# Nanobody design against a Solitalea methyltransferase

Target, a methyltransferase from Solitalea (possibly one domain of it): MNNSSAAFDYFSSNKLFDSLYSLKTQQLSGKHWTPMAVAQKASAFLAADPGSKILDIGSGVGKFCFIAANLFEKNVFCGIEQRKELINEAEKVKLILEIENVSFIHGDFTKLNFDHYQHFYFYNSFFENLVEDEDYLIDNNATNSGLYQHYTDELHKMLNGRPSGTKVATYQSDHYEIPVGYQLLESHFNKKLNFWLKK

Starting nanobody (VHH), numbered sequentially along the chain: QVQLQESGGGLVQPGGSLRLSCAASGSILSILANGWYRQDPGKGRELVALILDNGVINYAGSVKGRFTISRDNAKNTVYLEMSSLKPEDTAVYYCNAIILLPDDEIGAFWGQGTQVTVSS

Every structure and outcome here is a computational prediction, and none comes from an assay.

## 1. p.Leu32Phe

Checked in silico, p.Leu32Phe looks like a downgrade from the starting design. The binder's Leu32, in CDR1, packs against target Lys92, whose long side chain offers a hydrocarbon surface below its charged tip. With phenylalanine there, the complex cannot be placed reliably. A rigid ring may fit this spot less well than leucine does, and the starting design remains the current lead.

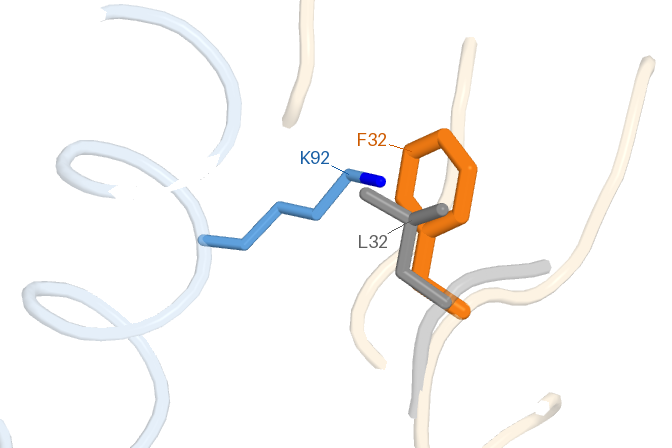
Position 32 in p.Leu32Phe, with the old side chain in gray, the new one in orange and target Lys92 in blue. In every panel, a dashed line is a polar contact in that particular model; only those that persist from model to model count as bonds in the text.

## 2. p.Leu32Ile

In mutant p.Leu32Ile, predicted target binding is sharply diminished. Isoleucine is as large and hydrophobic as leucine but branches closer to the backbone. The packing on target Lys92 gives way to an uncertain binding mode, which suggests that shape matters here as well as hydrophobicity. Leu32 stays.

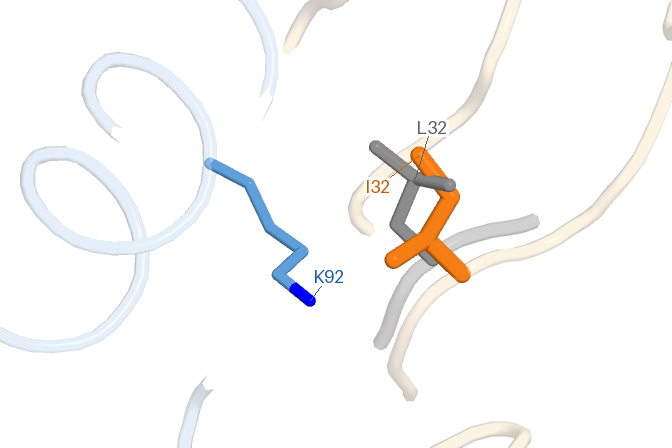
Close-up of p.Leu32Ile with target Lys92.

## 3. p.Val56Ile + p.Ile106Phe

When p.Val56Ile + p.Ile106Phe is applied, contact with the target should weaken greatly. In the current lead, CDR2 Val56 only grazes target Ser19, while CDR3 Ile106 rests on target Asn88 in a helix. Both mutations add bulk, and no dependable arrangement of the complex emerges. Either could be responsible, and neither is kept.

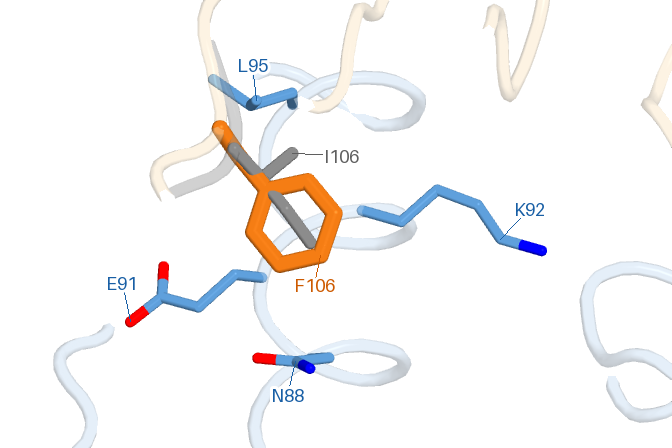
The p.Ile106Phe site with target Asn88, Glu91, Lys92 and Leu95.

## 4. p.Asn54Ser

Carrying p.Asn54Ser, the binder is predicted to bind better than the current lead. Asn54, in CDR2, hydrogen-bonds to the backbone of target Ser19 and Tyr21, whereas serine merely brushes target Leu23. Losing hydrogen bonds does not explain a gain, although a smaller polar side chain might let the loop settle more easily. This variant becomes the current lead.

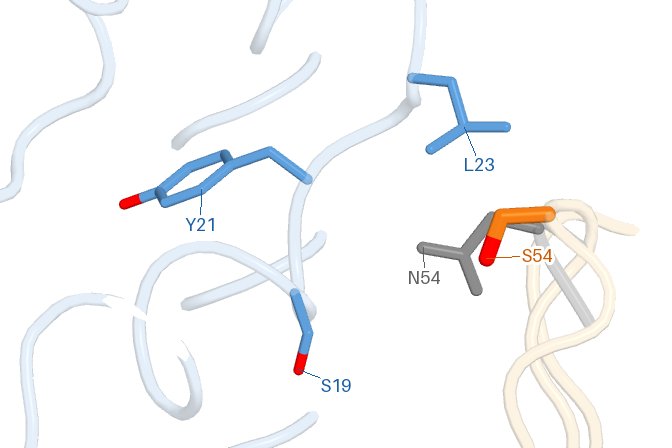
Close-up of p.Asn54Ser with target Ser19, Tyr21 and Leu23.

## 5. p.Asp53Trp + p.Asp104Gln

Once p.Asp53Trp + p.Asp104Gln is made, the modelled interaction with the target is severely undermined. CDR2 Asp53 forms a salt bridge with target Lys92, and CDR3 Asp104 lightly touches target Lys84 and Asn88. The variant removes negative charge near these lysines, adds a large ring and has no reliable binding mode. The missing salt bridge is a plausible cause, though the mutations are not tested apart. Both aspartates stay.

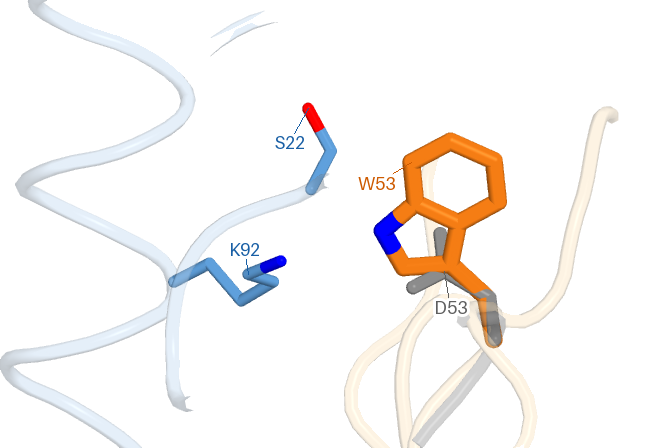
The p.Asp53Trp site with target Ser22 and Lys92, with the variant laid onto the earlier design's pose.

## 6. p.Asn58Val

A computational check of p.Asn58Val points to an upgrade. CDR2 Asn58 packs on target Phe8 and Tyr10 and hydrogen-bonds to the tyrosine. Valine gives up Tyr10 but keeps Phe8, and the binder's Val56 now packs on target Ser19. A compact nonpolar group beside the phenylalanine ring, along with that closer fit nearby, may outweigh the lost bond. Val58 joins Ser54 in the current lead.

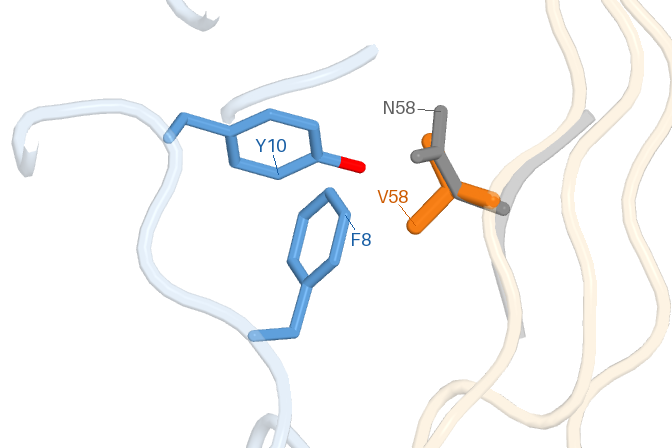
Close-up of p.Asn58Val with target Phe8 and Tyr10.

## 7. p.Val56Leu + p.Ala108Gln

Mutant p.Val56Leu + p.Ala108Gln shows enhanced target binding in the prediction. Both longer side chains keep their partners: Leu56 lies on target Ser19, and CDR3 Gln108 on target Leu95. Elsewhere in the binder, Leu52 gains packing on target Ile96, Ser54 a hydrogen bond to the backbone of target Ser19, and Asp104 packing on target Lys84.

The gain seems to reflect closer seating across CDR2 and CDR3, and cannot be assigned to either mutation alone. Both are carried forward.

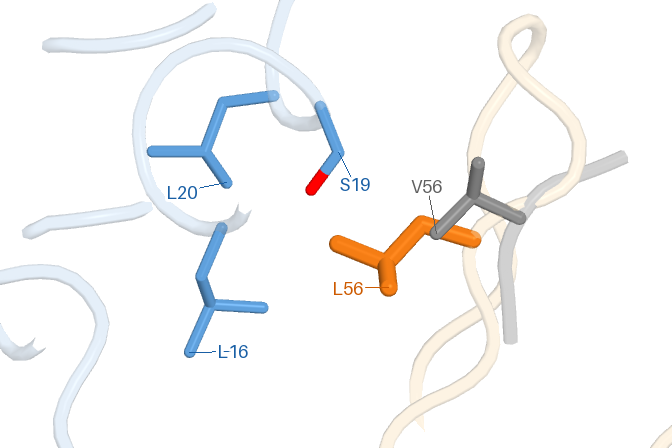
The p.Val56Leu site with target Leu16, Ser19 and Leu20.

## 8. p.Ser54Asn + p.Ile106Val

With p.Ser54Asn + p.Ile106Val applied, contact with the target should persist essentially unchanged. Asparagine keeps serine's bond to the backbone of target Ser19, adds one to that of Tyr21 and packs on target Leu23. Val106 covers target Asn88 and Glu91 as isoleucine does. However, the salt bridge from binder Asp53 to target Lys92 disappears, so gains and losses may cancel. The current lead is unchanged.

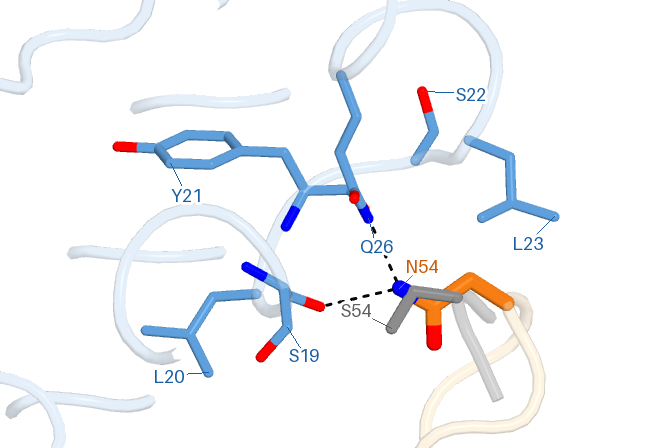
The p.Ser54Asn site with the surrounding target residues, including Ser19, Tyr21 and Leu23.

## 9. p.Ala33Leu + p.Ser54Asn

Carrying p.Ala33Leu + p.Ser54Asn, the binder is expected to bind far worse than the current lead. CDR1 Ala33 just reaches target Ile96, and Ser54 bonds to the backbone of target Ser19. With both enlarged, the placement of the binder becomes uncertain. Asn54 is tolerated in variant 8, so crowding by Leu33 is the likelier cause, although it is never tested alone. Neither mutation is kept.

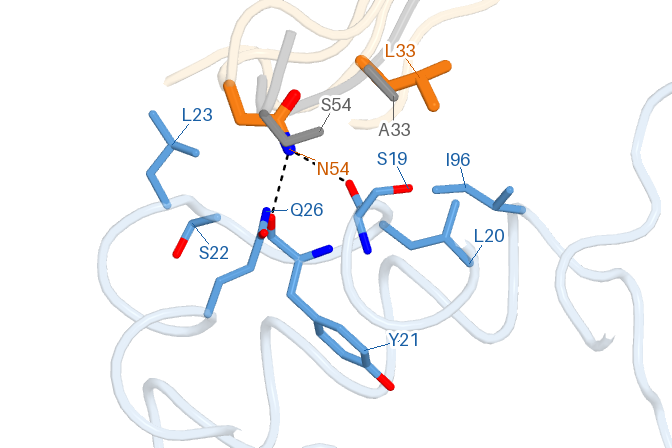
Close-up of p.Ala33Leu + p.Ser54Asn, with target residues including Ser19, Tyr21, Leu23 and Ile96.

## 10. p.Leu52Ile + p.Ile106Val

Once p.Leu52Ile + p.Ile106Val is made, the predicted interaction is strengthened. In CDR2, Leu52 packs on target Ile96, while isoleucine reaches both Ile96 and Leu20, spanning nonpolar residues from separate helical stretches. Val106 retains the contacts of isoleucine with target Asn88 and Glu91. The broader hydrophobic contact at position 52 is an attractive explanation, but no variant isolates it. Both mutations enter the current lead.

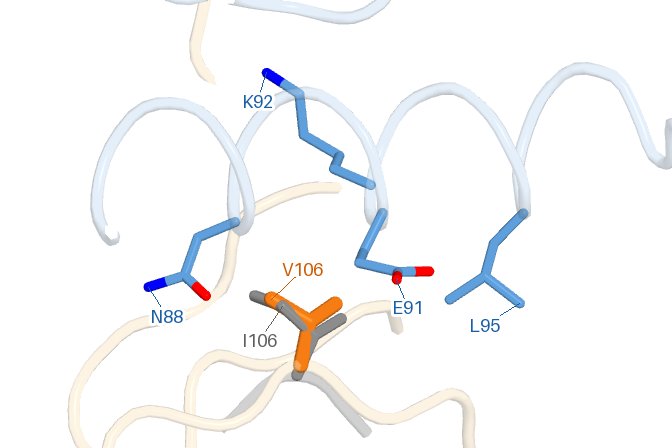
The p.Ile106Val site with target Asn88, Glu91, Lys92 and Leu95.

## 11. p.Leu32Ile

Checked in silico on the current lead, p.Leu32Ile looks like a downgrade. Isoleucine packs on target Lys92 just as leucine does, so the contacts alone do not account for the loss. Together with variant 2, this suggests that branching next to the backbone suits this CDR1 position poorly in either background. Leucine is retained.

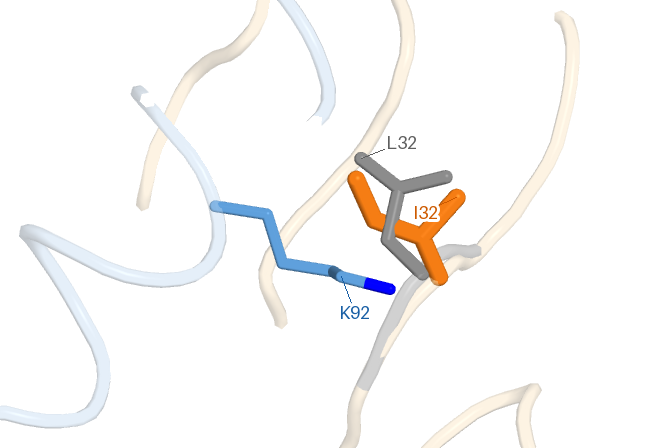
Position 32 in p.Leu32Ile, shown with target Lys92.

## 12. p.Asp53Asn + p.Gln108Tyr

For mutant p.Asp53Asn + p.Gln108Tyr, computed target binding is greatly diminished. Asp53 pairs with target Lys92 but also lies near the like charge of target Glu89. Neutral asparagine would remove both the attraction and the repulsion, while tyrosine puts a bulky ring where Gln108 rests on target Leu95. No trustworthy binding mode results.

As in variant 5, a large loss accompanies removal of the charge at position 53, but a second mutation again clouds the cause. The current lead stands.

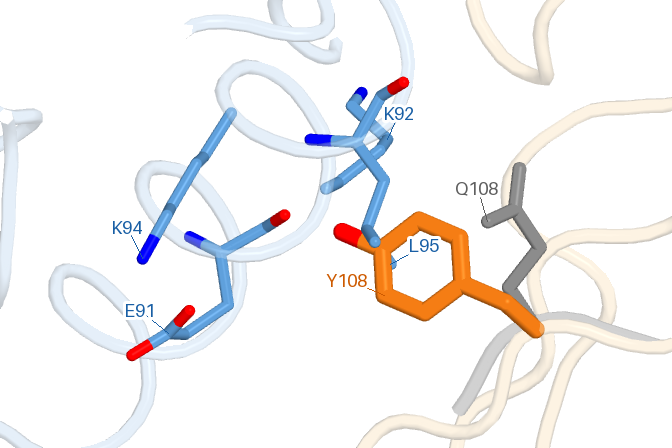
The p.Gln108Tyr site with target Glu91, Lys92, Lys94 and Leu95, with the variant laid onto the earlier design's pose.

## 13. p.Ser54Phe

When p.Ser54Phe is applied, contact with the target should weaken markedly. Phenylalanine has no hydroxyl to offer the backbone of target Ser19, and it finds no steady contact of its own. Binder Leu56 picks up target Leu20, but Asp53 loses both its salt bridge to target Lys92 and its proximity to Glu89. The ring appears to shift how CDR2 meets the target, so Ser54 stays.

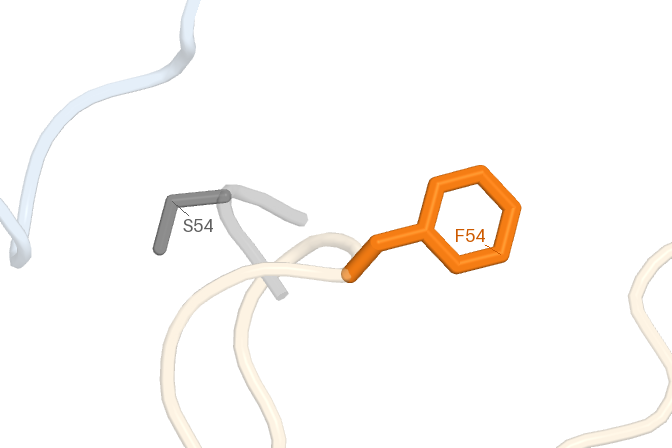
Close-up of p.Ser54Phe with the old binder laid onto the new pose, where no target residue is near enough to be drawn.

## 14. p.Leu32Trp + p.Ser54Ile

Carrying p.Leu32Trp + p.Ser54Ile, the binder is modelled as binding much worse than the current lead. Tryptophan keeps the packing on target Lys92 and extends to target Asn88, which also gains a backbone hydrogen bond with binder Asp104. Ile54, however, loses serine's bond to the backbone of target Ser19 and makes no lasting contact. Other hydrophobic replacements fare poorly at both positions, so either mutation may contribute. Both are dropped.

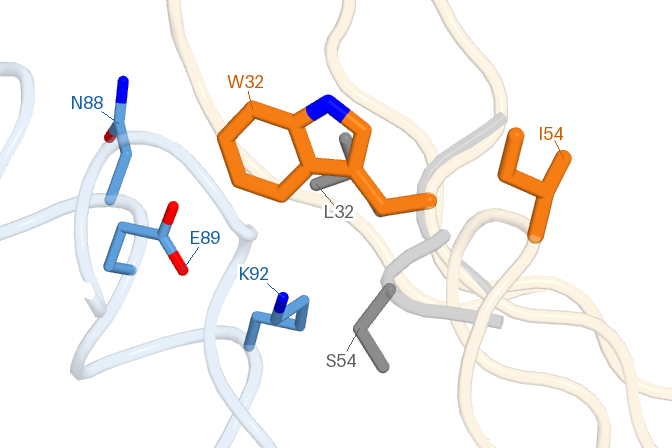
Close-up of p.Leu32Trp + p.Ser54Ile with target Asn88, Glu89 and Lys92, with the old binder laid onto the new pose.

## 15. p.Val58Asn + p.Asp103Thr

Once p.Val58Asn + p.Asp103Thr is made, the predicted interaction is preserved at about the level of the current lead. Asn58 keeps the packing on target Phe8 and restores the hydrogen bond to target Tyr10. CDR3 position 103 has no steady target contact as either aspartate or threonine. The advantage of valine in variant 6 may therefore depend on the background, or be masked by Thr103. The current lead is kept.

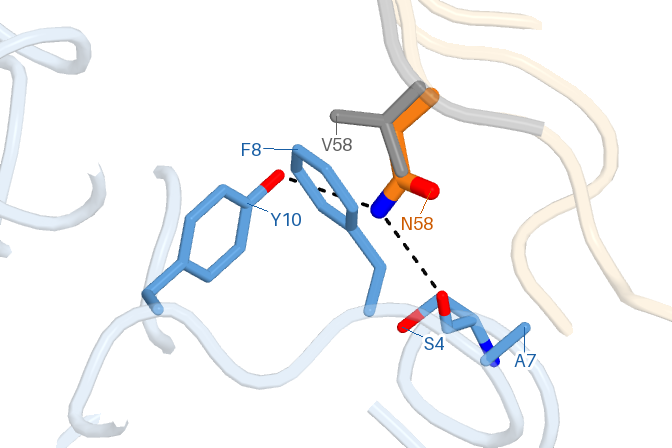
The p.Val58Asn site with target Ser4, Ala7, Phe8 and Tyr10.

## Final design

The best design is variant 10, which differs from the start by p.Leu52Ile + p.Asn54Ser + p.Val56Leu + p.Asn58Val + p.Ile106Val + p.Ala108Gln. It is predicted to bind far better than the starting nanobody, and its interface is modelled with confidence.

Final sequence: QVQLQESGGGLVQPGGSLRLSCAASGSILSILANGWYRQDPGKGRELVALIIDSGLIVYAGSVKGRFTISRDNAKNTVYLEMSSLKPEDTAVYYCNAIILLPDDEVGQFWGQGTQVTVSS

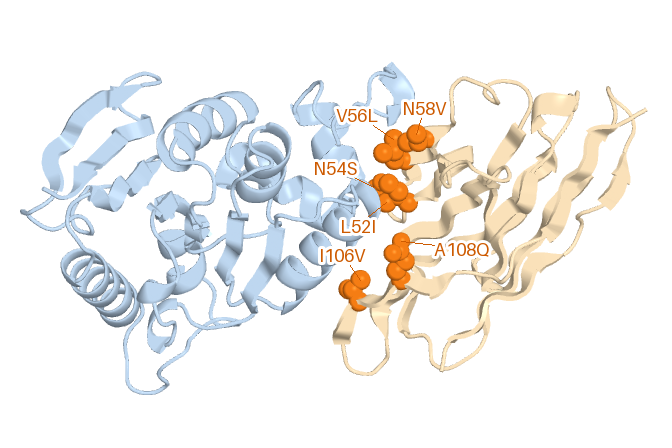
The whole final complex, with the target in pale blue, the binder in pale orange and side chains that differ from the start as orange spheres.

## What this target wants from a binder

Along the target's helical stretch from Lys84 to Ile96, the predictions favor moderately sized side chains for packing. Binder Leu32 lies on Lys92, Val106 on Asn88 and Glu91, and Gln108 on Leu95. Ile98 of CDR3, never varied, covers Lys92, Leu95 and Ile96.

Acidic binder residues complement the lysines. Asp53 pairs with target Lys92 and the unvaried Glu105 with Lys84, while Asp104 hydrogen-bonds to Asn88 and forms a backbone hydrogen bond with Lys84.

Toward the target's N-terminus, the predictions favor a small polar residue at binder position 54, with serine bonding to the backbone of Ser19 and asparagine a workable alternative. Aliphatic residues surround it: Ile52 spans target Leu20 and Ile96, Leu56 rests on Ser19, and Val58 and framework Leu47 meet Phe8. Position 58 also tolerates asparagine.

The clearest changes to avoid are phenylalanine or isoleucine at binder position 32 and phenylalanine at 54. Paired mutations also argue, less directly, against enlarging Ala33, removing the charge of Asp53, or placing rings at 106 and 108. Every variant that introduces an aromatic side chain is predicted to bind worse.